User: The target is a DUF218 domain-containing protein from a Candidatus Uhrbacteria bacterium.

Target sequence: MNSRRIEAVTVMFCGPHDNDGMVSFRRVDHAITVANRESSPLLLAGDARRGYDLVLFRIRAIEGGVRDVQNLYHPKANTLSDAGSLARQLLTPRFQQVVEILLVTDSWHMARASCMLAGELARICQGRTFTLVSKDVTIGPTPPEHVLDGELRGKEDYLRGAYGQRAVVQPFGKPSAGRV

Starting nanobody, numbered sequentially along the chain: EVQLVESGGGLVQAGDSLRLSCTASGRLSDRYFVAWFRQAPGKEREFVSVISWDRGIPDYADSVRGRFSISADSAKNTVYLQMNSLKPEDTAVYYCAVGDRSRSYYGLFNLKKWHWGQGTQVTVSS

Predicted starting complex, target first:
Amino acid sequence: MNSRRIEAVTVMFCGPHDNDGMVSFRRVDHAITVANRESSPLLLAGDARRGYDLVLFRIRAIEGGVRDVQNLYHPKANTLSDAGSLARQLLTPRFQQVVEILLVTDSWHMARASCMLAGELARICQGRTFTLVSKDVTIGPTPPEHVLDGELRGKEDYLRGAYGQRAVVQPFGKPSAGRV
Amino acid sequence: EVQLVESGGGLVQAGDSLRLSCTASGRLSDRYFVAWFRQAPGKEREFVSVISWDRGIPDYADSVRGRFSISADSAKNTVYLQMNSLKPEDTAVYYCAVGDRSRSYYGLFNLKKWHWGQGTQVTVSS
Repeated sequence: MNSRRIEAVTVMFCGPHDNDGMVSFRRVDHAITVANRESSPLLLAGDARRGYDLVLFRIRAIEGGVRDVQNLYHPKANTLSDAGSLARQLLTPRFQQVVEILLVTDSWHMARASCMLAGELARICQGRTFTLVSKDVTIGPTPPEHVLDGELRGKEDYLRGAYGQRAVVQPFGKPSAGRV
Repeated sequence: EVQLVESGGGLVQAGDSLRLSCTASGRLSDRYFVAWFRQAPGKEREFVSVISWDRGIPDYADSVRGRFSISADSAKNTVYLQMNSLKPEDTAVYYCAVGDRSRSYYGLFNLKKWHWGQGTQVTVSS
């Protein structure tokens, strides 16, 4: 297989570390399985806490047999920055022929993550078409209600264009900062 | 139980190099990560570099990538941090620590479960 023609990538959006990292490493293990099965590069986009979480995930991926692992680091990562980091990476020469993106994240997060990724791809990679394939992680307990509420609010904020040239509107008092 | 002793710290000028050593008192498990962290006065302890003990796979914080290099000498139970092109911002107490990945990595996010050395001071003057 010629590694120079990269037509697919696997990307993991890392998510929170609520259970001493157990859920996070199960997510990484799923991403490793997907990347190995597809013989694709693995891109790790992270909600990294002290900057080392993505490093540990990258090392585990290499030990799990993934030959091509790249971190998509952002100093204050969230789902929006993860999607943007991937989209910008796809503009580089290595990835100009990519047409398929295998997105790994938790099933409860997939609706928001895929929505935001599709939106950021359309915004940043204008003129390119991608097949976005969901590779849900279904392991672990249902997250608390406030996490699920945050998923709905985050998706709504993104669809409203929360990139924030939001005028401050005052019909019920001051809106929040106008940015997500 | 493992005990870690850092050495090699000191006072240097910006642009200089230093090499830190972290020597373990007992045999390190193949399942350990060995890492360097640093803490400047009034700041949170921050990650610098890590190496897997069995395979020697290194990684680095972005702030030091390209300037610092981590390596291991298993025969001497020692991990080194080569610090080149030092800046005043690198001034900190540098700590060696080991994390146990024996159950896949699950305990590694809880730094309180890591085993820590006493630290060695690095001061970089302008």

Advisor: All structures and binding effects here are predictions from computer models of the interface, not measurements.

User: What does F109P do in the first round?

Advisor: Phe109, in the binder's CDR3, lies against target His17, Asp20, Gly21, Ser24, Phe25, Asp53, Leu56 and Phe57. With proline, the nanobody is predicted to bind much more weakly and cannot be placed reliably. Proline probably fills too little of this site and may distort the loop.

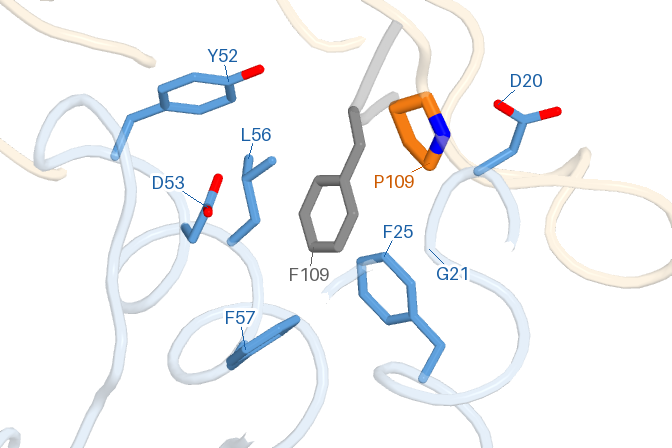
F109P overlaid on the parent's pose near target Phe25, Leu56 and Phe57, with the old side chain gray, the new one orange and target residues blue. Throughout, dashed lines are the polar contacts of just the one model drawn; some don't hold up in repeat predictions, and the text doesn't count them.

User: And F33N, in CDR1?

Advisor: Binder Phe33 rests on target Leu56 and Ile59. The substitution is expected to hurt, and no dependable pose emerges. A polar amide is likely a poor partner for these aliphatic side chains.

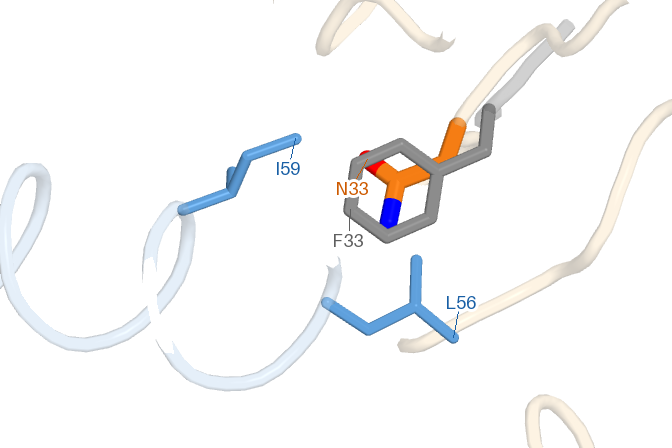
F33N with target Leu56 and Ile59.

User: What about Y105R/F109S?

Advisor: In CDR3, Tyr105 contacts target Phe25 and Arg60 and hydrogen-bonds to Glu63, while Phe109 occupies the site around target Phe25 and Phe57. The modelled interface deteriorates, leaving the pose uncertain. Losing aromatic packing is a plausible cause, though neither substitution can be blamed separately.

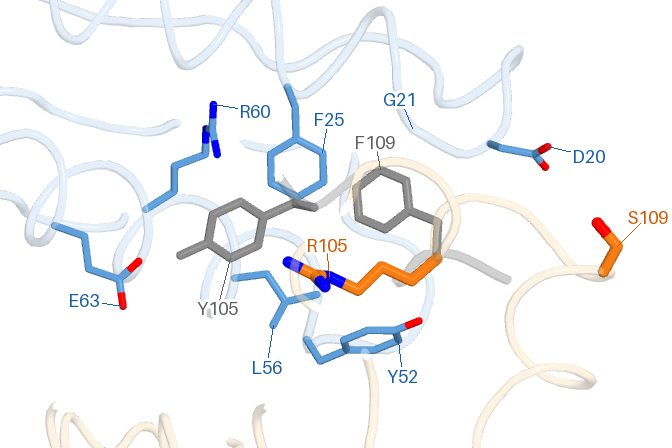
Y105R/F109S overlaid on the parent's pose near target Phe25, Leu56, Arg60 and Glu63.

User: How does Y105W fare?

Advisor: It replaces the same tyrosine, whose hydrogen bond goes to target Glu63. This variant is predicted to bind much more tightly and becomes the parent. Tryptophan gives up that bond but packs against target Phe25, Leu56, Ile59, Arg60 and Glu63. Covering more nonpolar helix surface with the larger ring seems to outweigh the loss.

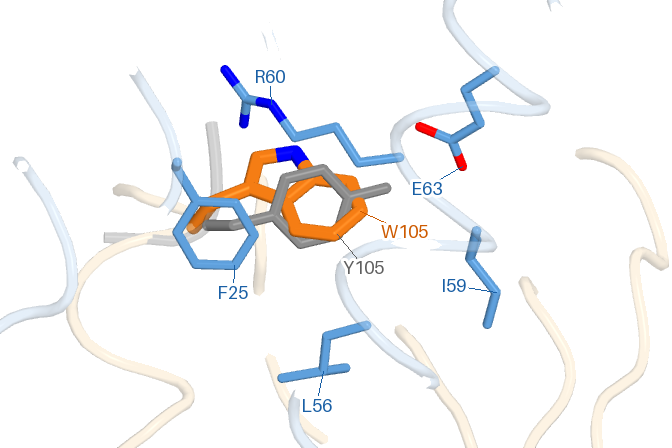
Y105W with target Phe25, Leu56, Ile59, Arg60 and Glu63.

User: What happens with P58T, in CDR2?

Advisor: Binder Pro58 only grazes target Arg58. The modelled interface improves, so threonine is carried forward. Its backbone hydrogen-bonds to that arginine, perhaps because removing proline lets the chain adjust. Binder Phe37 and Trp114 also gain contact with target Tyr52, Trp114 with a hydrogen bond, while binder Phe109 loses its backbone bond there. The benefit may therefore be partly indirect.

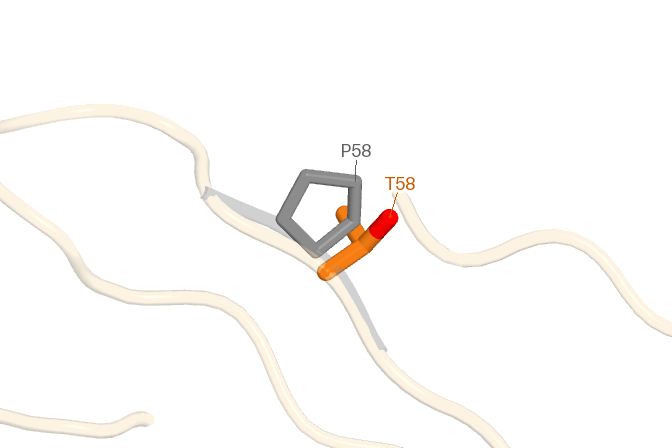
P58T, with no target residue near enough to draw.

User: And W105L?

Advisor: The parent's Trp105 stretches from target Phe25 across Leu56 and Ile59 to Arg60 and Glu63. Leucine is expected to hurt badly. It keeps only target Phe25 and Arg60; binder Arg31 also loses its salt bridge to target Glu63, and binder Trp114 leaves target Tyr52. Being hydrophobic is apparently insufficient here without a broad ring.

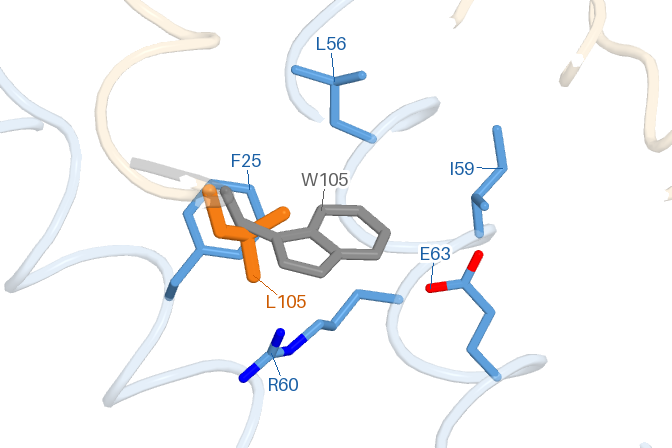
W105L with target Phe25, Leu56, Ile59, Arg60 and Glu63.

User: What does V50W do?

Advisor: Val50, in CDR2, just brushes target Val55 and Ile59. With tryptophan, the modelled interface deteriorates sharply. The ring does pack on both, and binder Arg101 packs against target Glu63, but binder Arg31 loses its salt bridge to Glu63 and binder Ile57 separates from target Ile59. The bulk probably displaces neighboring contacts.

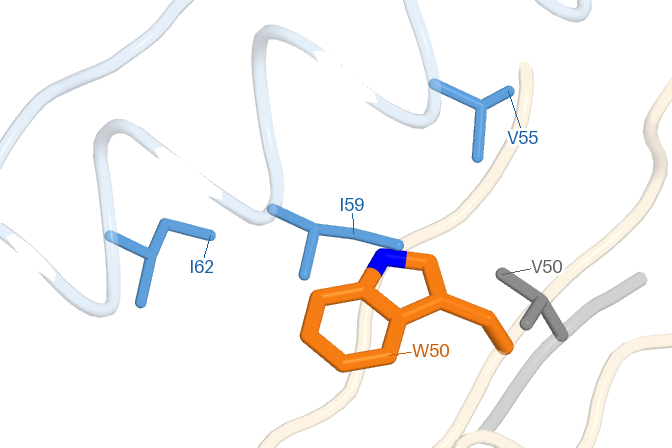
V50W with target Val55, Ile59 and Ile62.

User: How about F33L/F109L?

Advisor: Binder Phe33 covers target Leu56 and Ile59, and binder Phe109 sits among target His17, Phe25, Phe57 and their neighbors. The pair is predicted to bind more tightly and becomes the parent. Leu33 retains target Ile59. Leu109 contacts target His17, Gly21, Phe25, Asp53 and Phe57, and its backbone hydrogen-bonds to Tyr52.

Elsewhere, binder Val50 settles against target Ile59 and binder Gly107 forms a backbone hydrogen bond with target Asp20, although binder Trp114 loses its bond to target Tyr52. Smaller side chains that remain nonpolar may allow a closer fit, but the credit cannot be divided between them.

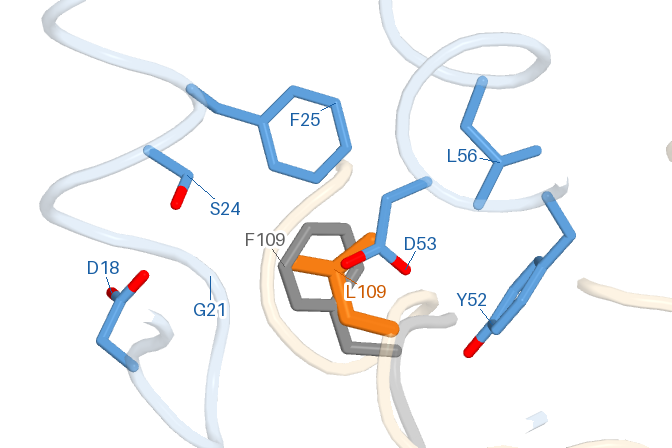
The F109L substitution with target Gly21, Phe25, Tyr52, Asp53 and Leu56.

User: What about Y32S, in CDR1?

Advisor: Binder Tyr32 has no lasting contact with the target. Predicted binding is essentially unchanged, and the parent stays. Serine makes no steady contact either, which likely explains the indifference.

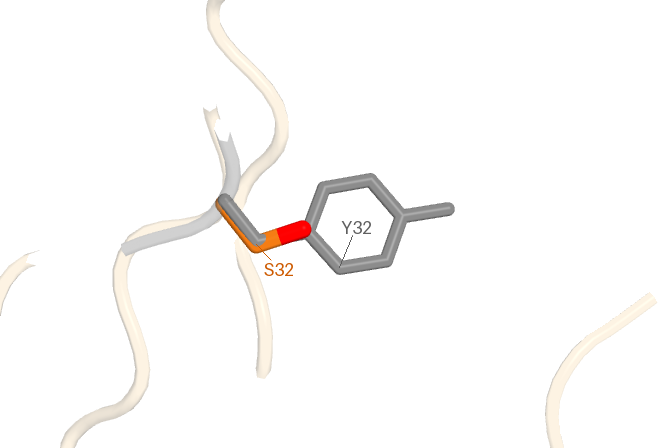
Y32S, with no target residue within drawing range.

User: And R101Q?

Advisor: Arg101, in CDR3, forms a salt bridge with target Glu63. The glutamine variant is predicted to bind more weakly. Gln101 scarcely reaches the glutamate, so it probably surrenders the charge pairing with little in return. Binder Ile57 gains contact with target Glu63 and binder Asp54 no longer sits close to it, but these shifts do not compensate.

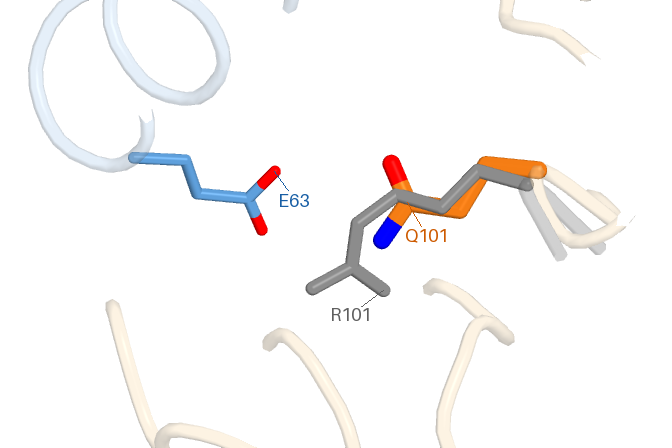
R101Q with target Glu63.

User: What is the effect of R31M/T58F?

Advisor: Arg31, in CDR1, also pairs with target Glu63, and binder Thr58 bonds through its backbone to target Arg58. Together the substitutions are expected to hurt. Met31 finds no steady partner, Phe58 only skims the arginine, and binder Asp59 stops packing against it. Either lost polar interaction could be responsible.

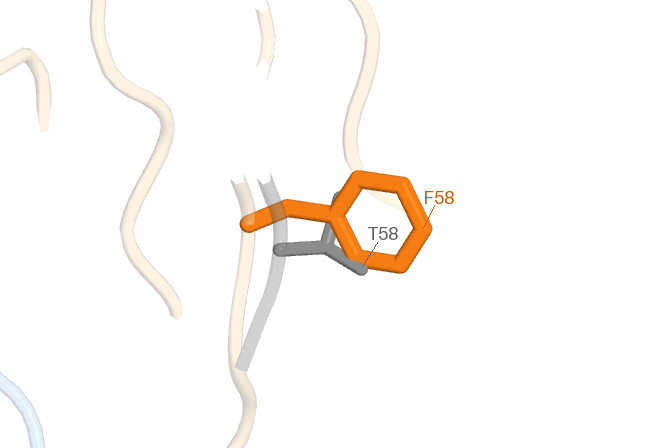
The T58F substitution, with no target residue near enough to draw.

User: How does G107R turn out?

Advisor: Gly107, in CDR3, shares a backbone-to-backbone hydrogen bond with target Asp20. The modelled interface is about as good with arginine, and the substitution is not kept. The bond disappears and Arg107 finds no stable partner, while binder Trp105 gains contact with target Glu63. That backbone bond appears dispensable.

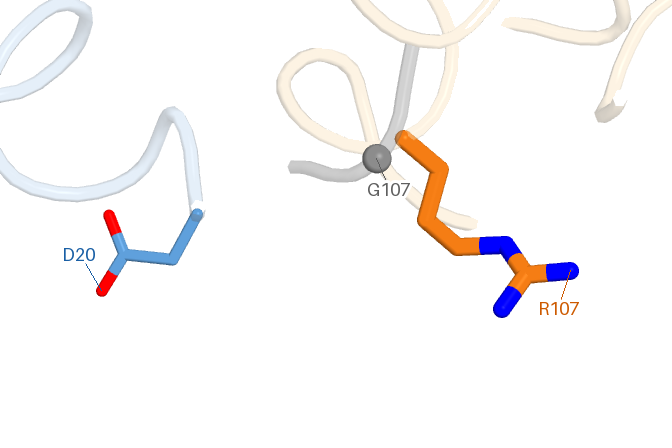
G107R with target Asp20.

User: And S52F/W105Y?

Advisor: Ser52, in CDR2, makes no steady contact, while binder Trp105 covers target Phe25, Leu56, Ile59 and Arg60. This combination is predicted to bind far more weakly. Phe52 reaches target Ile59, and Tyr105 contacts target Phe25 and Arg60 and hydrogen-bonds to the backbone of Leu56 and Arg60. However, binder Arg31 loses its salt bridge and binder Ile57 leaves target Ile59. The earlier tyrosine comparison suggests that losing tryptophan contributes, and Phe52 may add crowding.

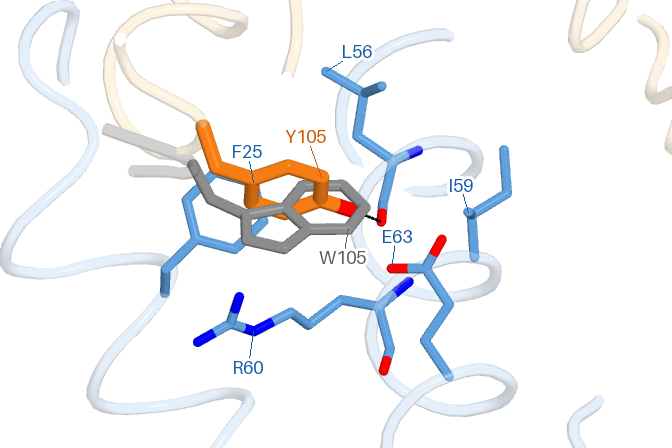
The W105Y substitution with target Phe25, Leu56, Ile59, Arg60 and Glu63.

User: What does R55L do?

Advisor: Arg55, in CDR2, lightly touches target Ile62 and Glu63. Leucine is expected to make little difference, so arginine stays. Leu55 packs against target Glu63, seemingly an even trade for the arginine's marginal contacts.

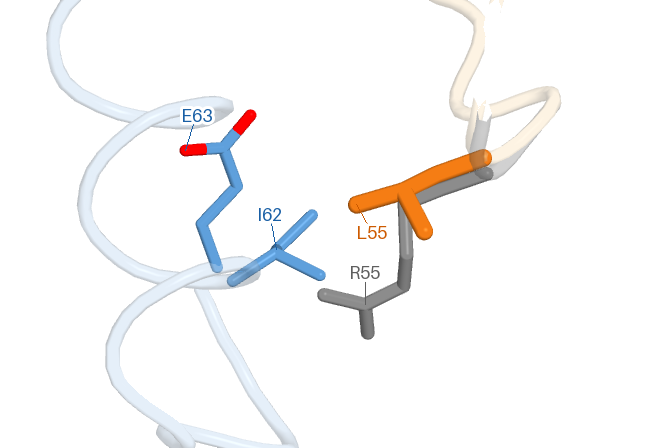
R55L with target Ile62 and Glu63.

User: What about its neighbor, with G56R?

Advisor: Binder Gly56 has no regular partner on the target. Predicted binding holds level, and the parent is retained. Arg56 finds no partner either, and a new backbone hydrogen bond from binder Leu109 to target His17 brings no evident gain.

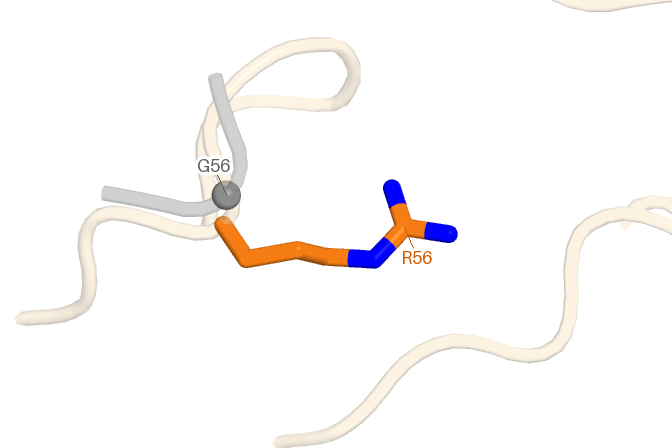
G56R, with no target residue close enough to show.

User: And Y106V?

Advisor: Tyr106, in CDR3, lies against target Gly21, Met22 and Phe25. The modelled interface neither improves nor deteriorates appreciably, so tyrosine remains. Valine contacts target Asp20, Gly21 and Met22. Binder Gly107 loses its backbone bond, and binder Ile57 and Leu109 lose target Ile59 and Phe57, respectively. The contacts do not explain why this costs so little.

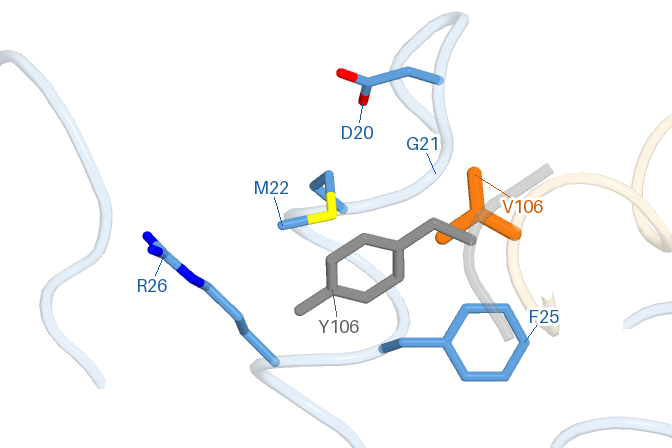
Y106V with target Asp20, Gly21, Met22, Phe25 and Arg26.

User: How does L111W compare?

Advisor: Leu111, in CDR3, leans on target Tyr52. Tryptophan is predicted to bind about equally well and is not adopted. It packs on the same tyrosine, and binder Trp114 regains its hydrogen bond there. Leucine may already supply the useful packing.

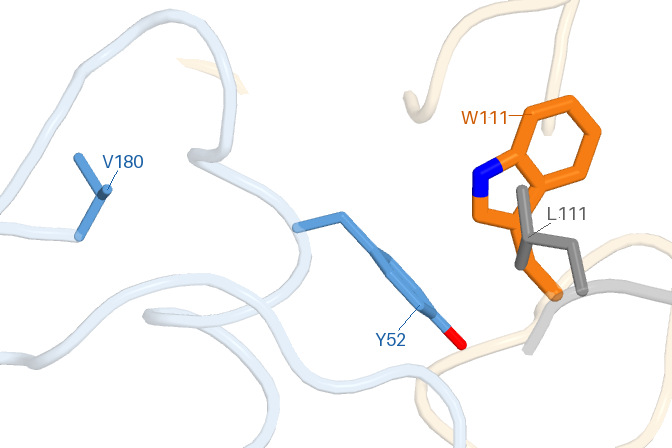
L111W with target Tyr52 and Val180.

User: What happens with D54S/R101Y?

Advisor: Asp54, in CDR2, sits near the like-charged target Glu63, with which binder Arg101 forms a salt bridge. The pair is expected to leave binding about the same and is not carried forward. Ser54 makes no steady contact, while Tyr101 packs on target Leu56 and Ile59.

Binder Leu33 gains target Leu56, framework Phe47 shifts from target Val55 to Arg49 and Gly51, and binder Val50 and Ile57 lose target Ile59. Reduced repulsion and new ring packing may offset the missing salt bridge, which the glutamine substitution alone did not manage, but their shares are unknown.

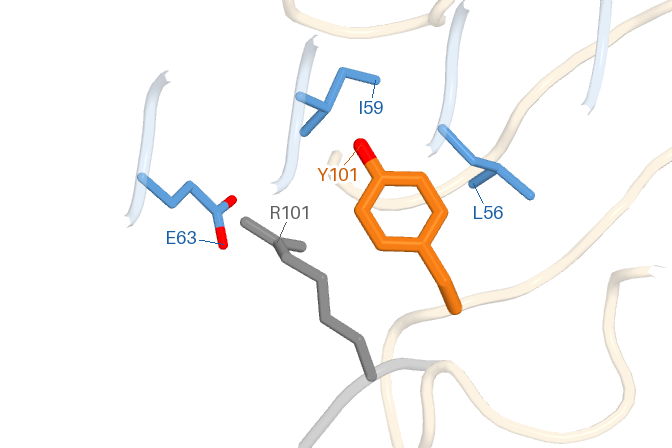
The R101Y substitution with target Leu56, Ile59 and Glu63.

User: Which design is best overall?

Advisor: The parent from round eight, carrying F33L/P58T/Y105W/F109L. It is predicted to bind much more tightly than the starting nanobody, and its interface is modelled with confidence.

Final sequence: EVQLVESGGGLVQAGDSLRLSCTASGRLSDRYLVAWFRQAPGKEREFVSVISWDRGITDYADSVRGRFSISADSAKNTVYLQMNSLKPEDTAVYYCAVGDRSRSWYGLLNLKKWHWGQGTQVTVSS

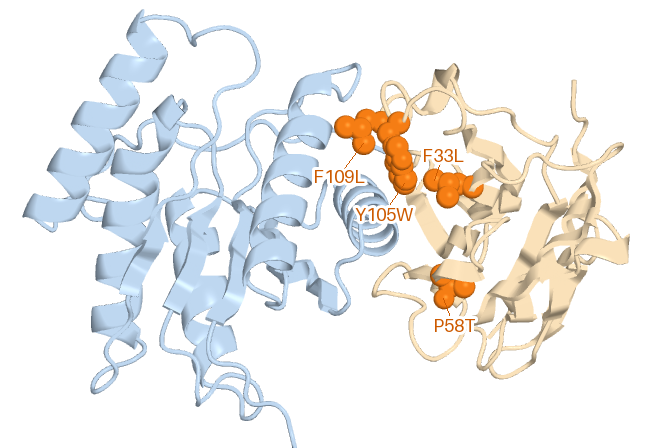
The final complex, with the target pale blue, the binder pale orange and side chains that differ from the start shown as orange spheres.

User: What does this target want from a binder?

Advisor: The predictions favor well-fitted nonpolar packing on the helical surface around target Phe25, Leu56, Phe57 and Ile59. The clearest preference is for tryptophan at binder position 105, whose broad ring covers more than tyrosine or leucine. Binder positions 33 and 109 favor hydrophobic side chains, with leucines preferred as a pair. Framework Phe47 and CDR3 Leu111 add packing on target Tyr52, and binder Ile57 on target Ile59 and Ile62.

Polar contacts flank this core. Binder Arg31 and Arg101 pair with target Glu63, while binder Asp59 and the backbone of Thr58 engage target Arg58. These are best kept unless something compensates for their loss.

The predictions argue against proline at binder position 109, asparagine at 33, glutamine at 101, a smaller residue at 105 and tryptophan's bulk at 50. Binder positions 32, 55, 56, 106, 107 and 111 tolerate the substitutions tried but gain nothing from them, so an added contact does not by itself mean tighter predicted binding.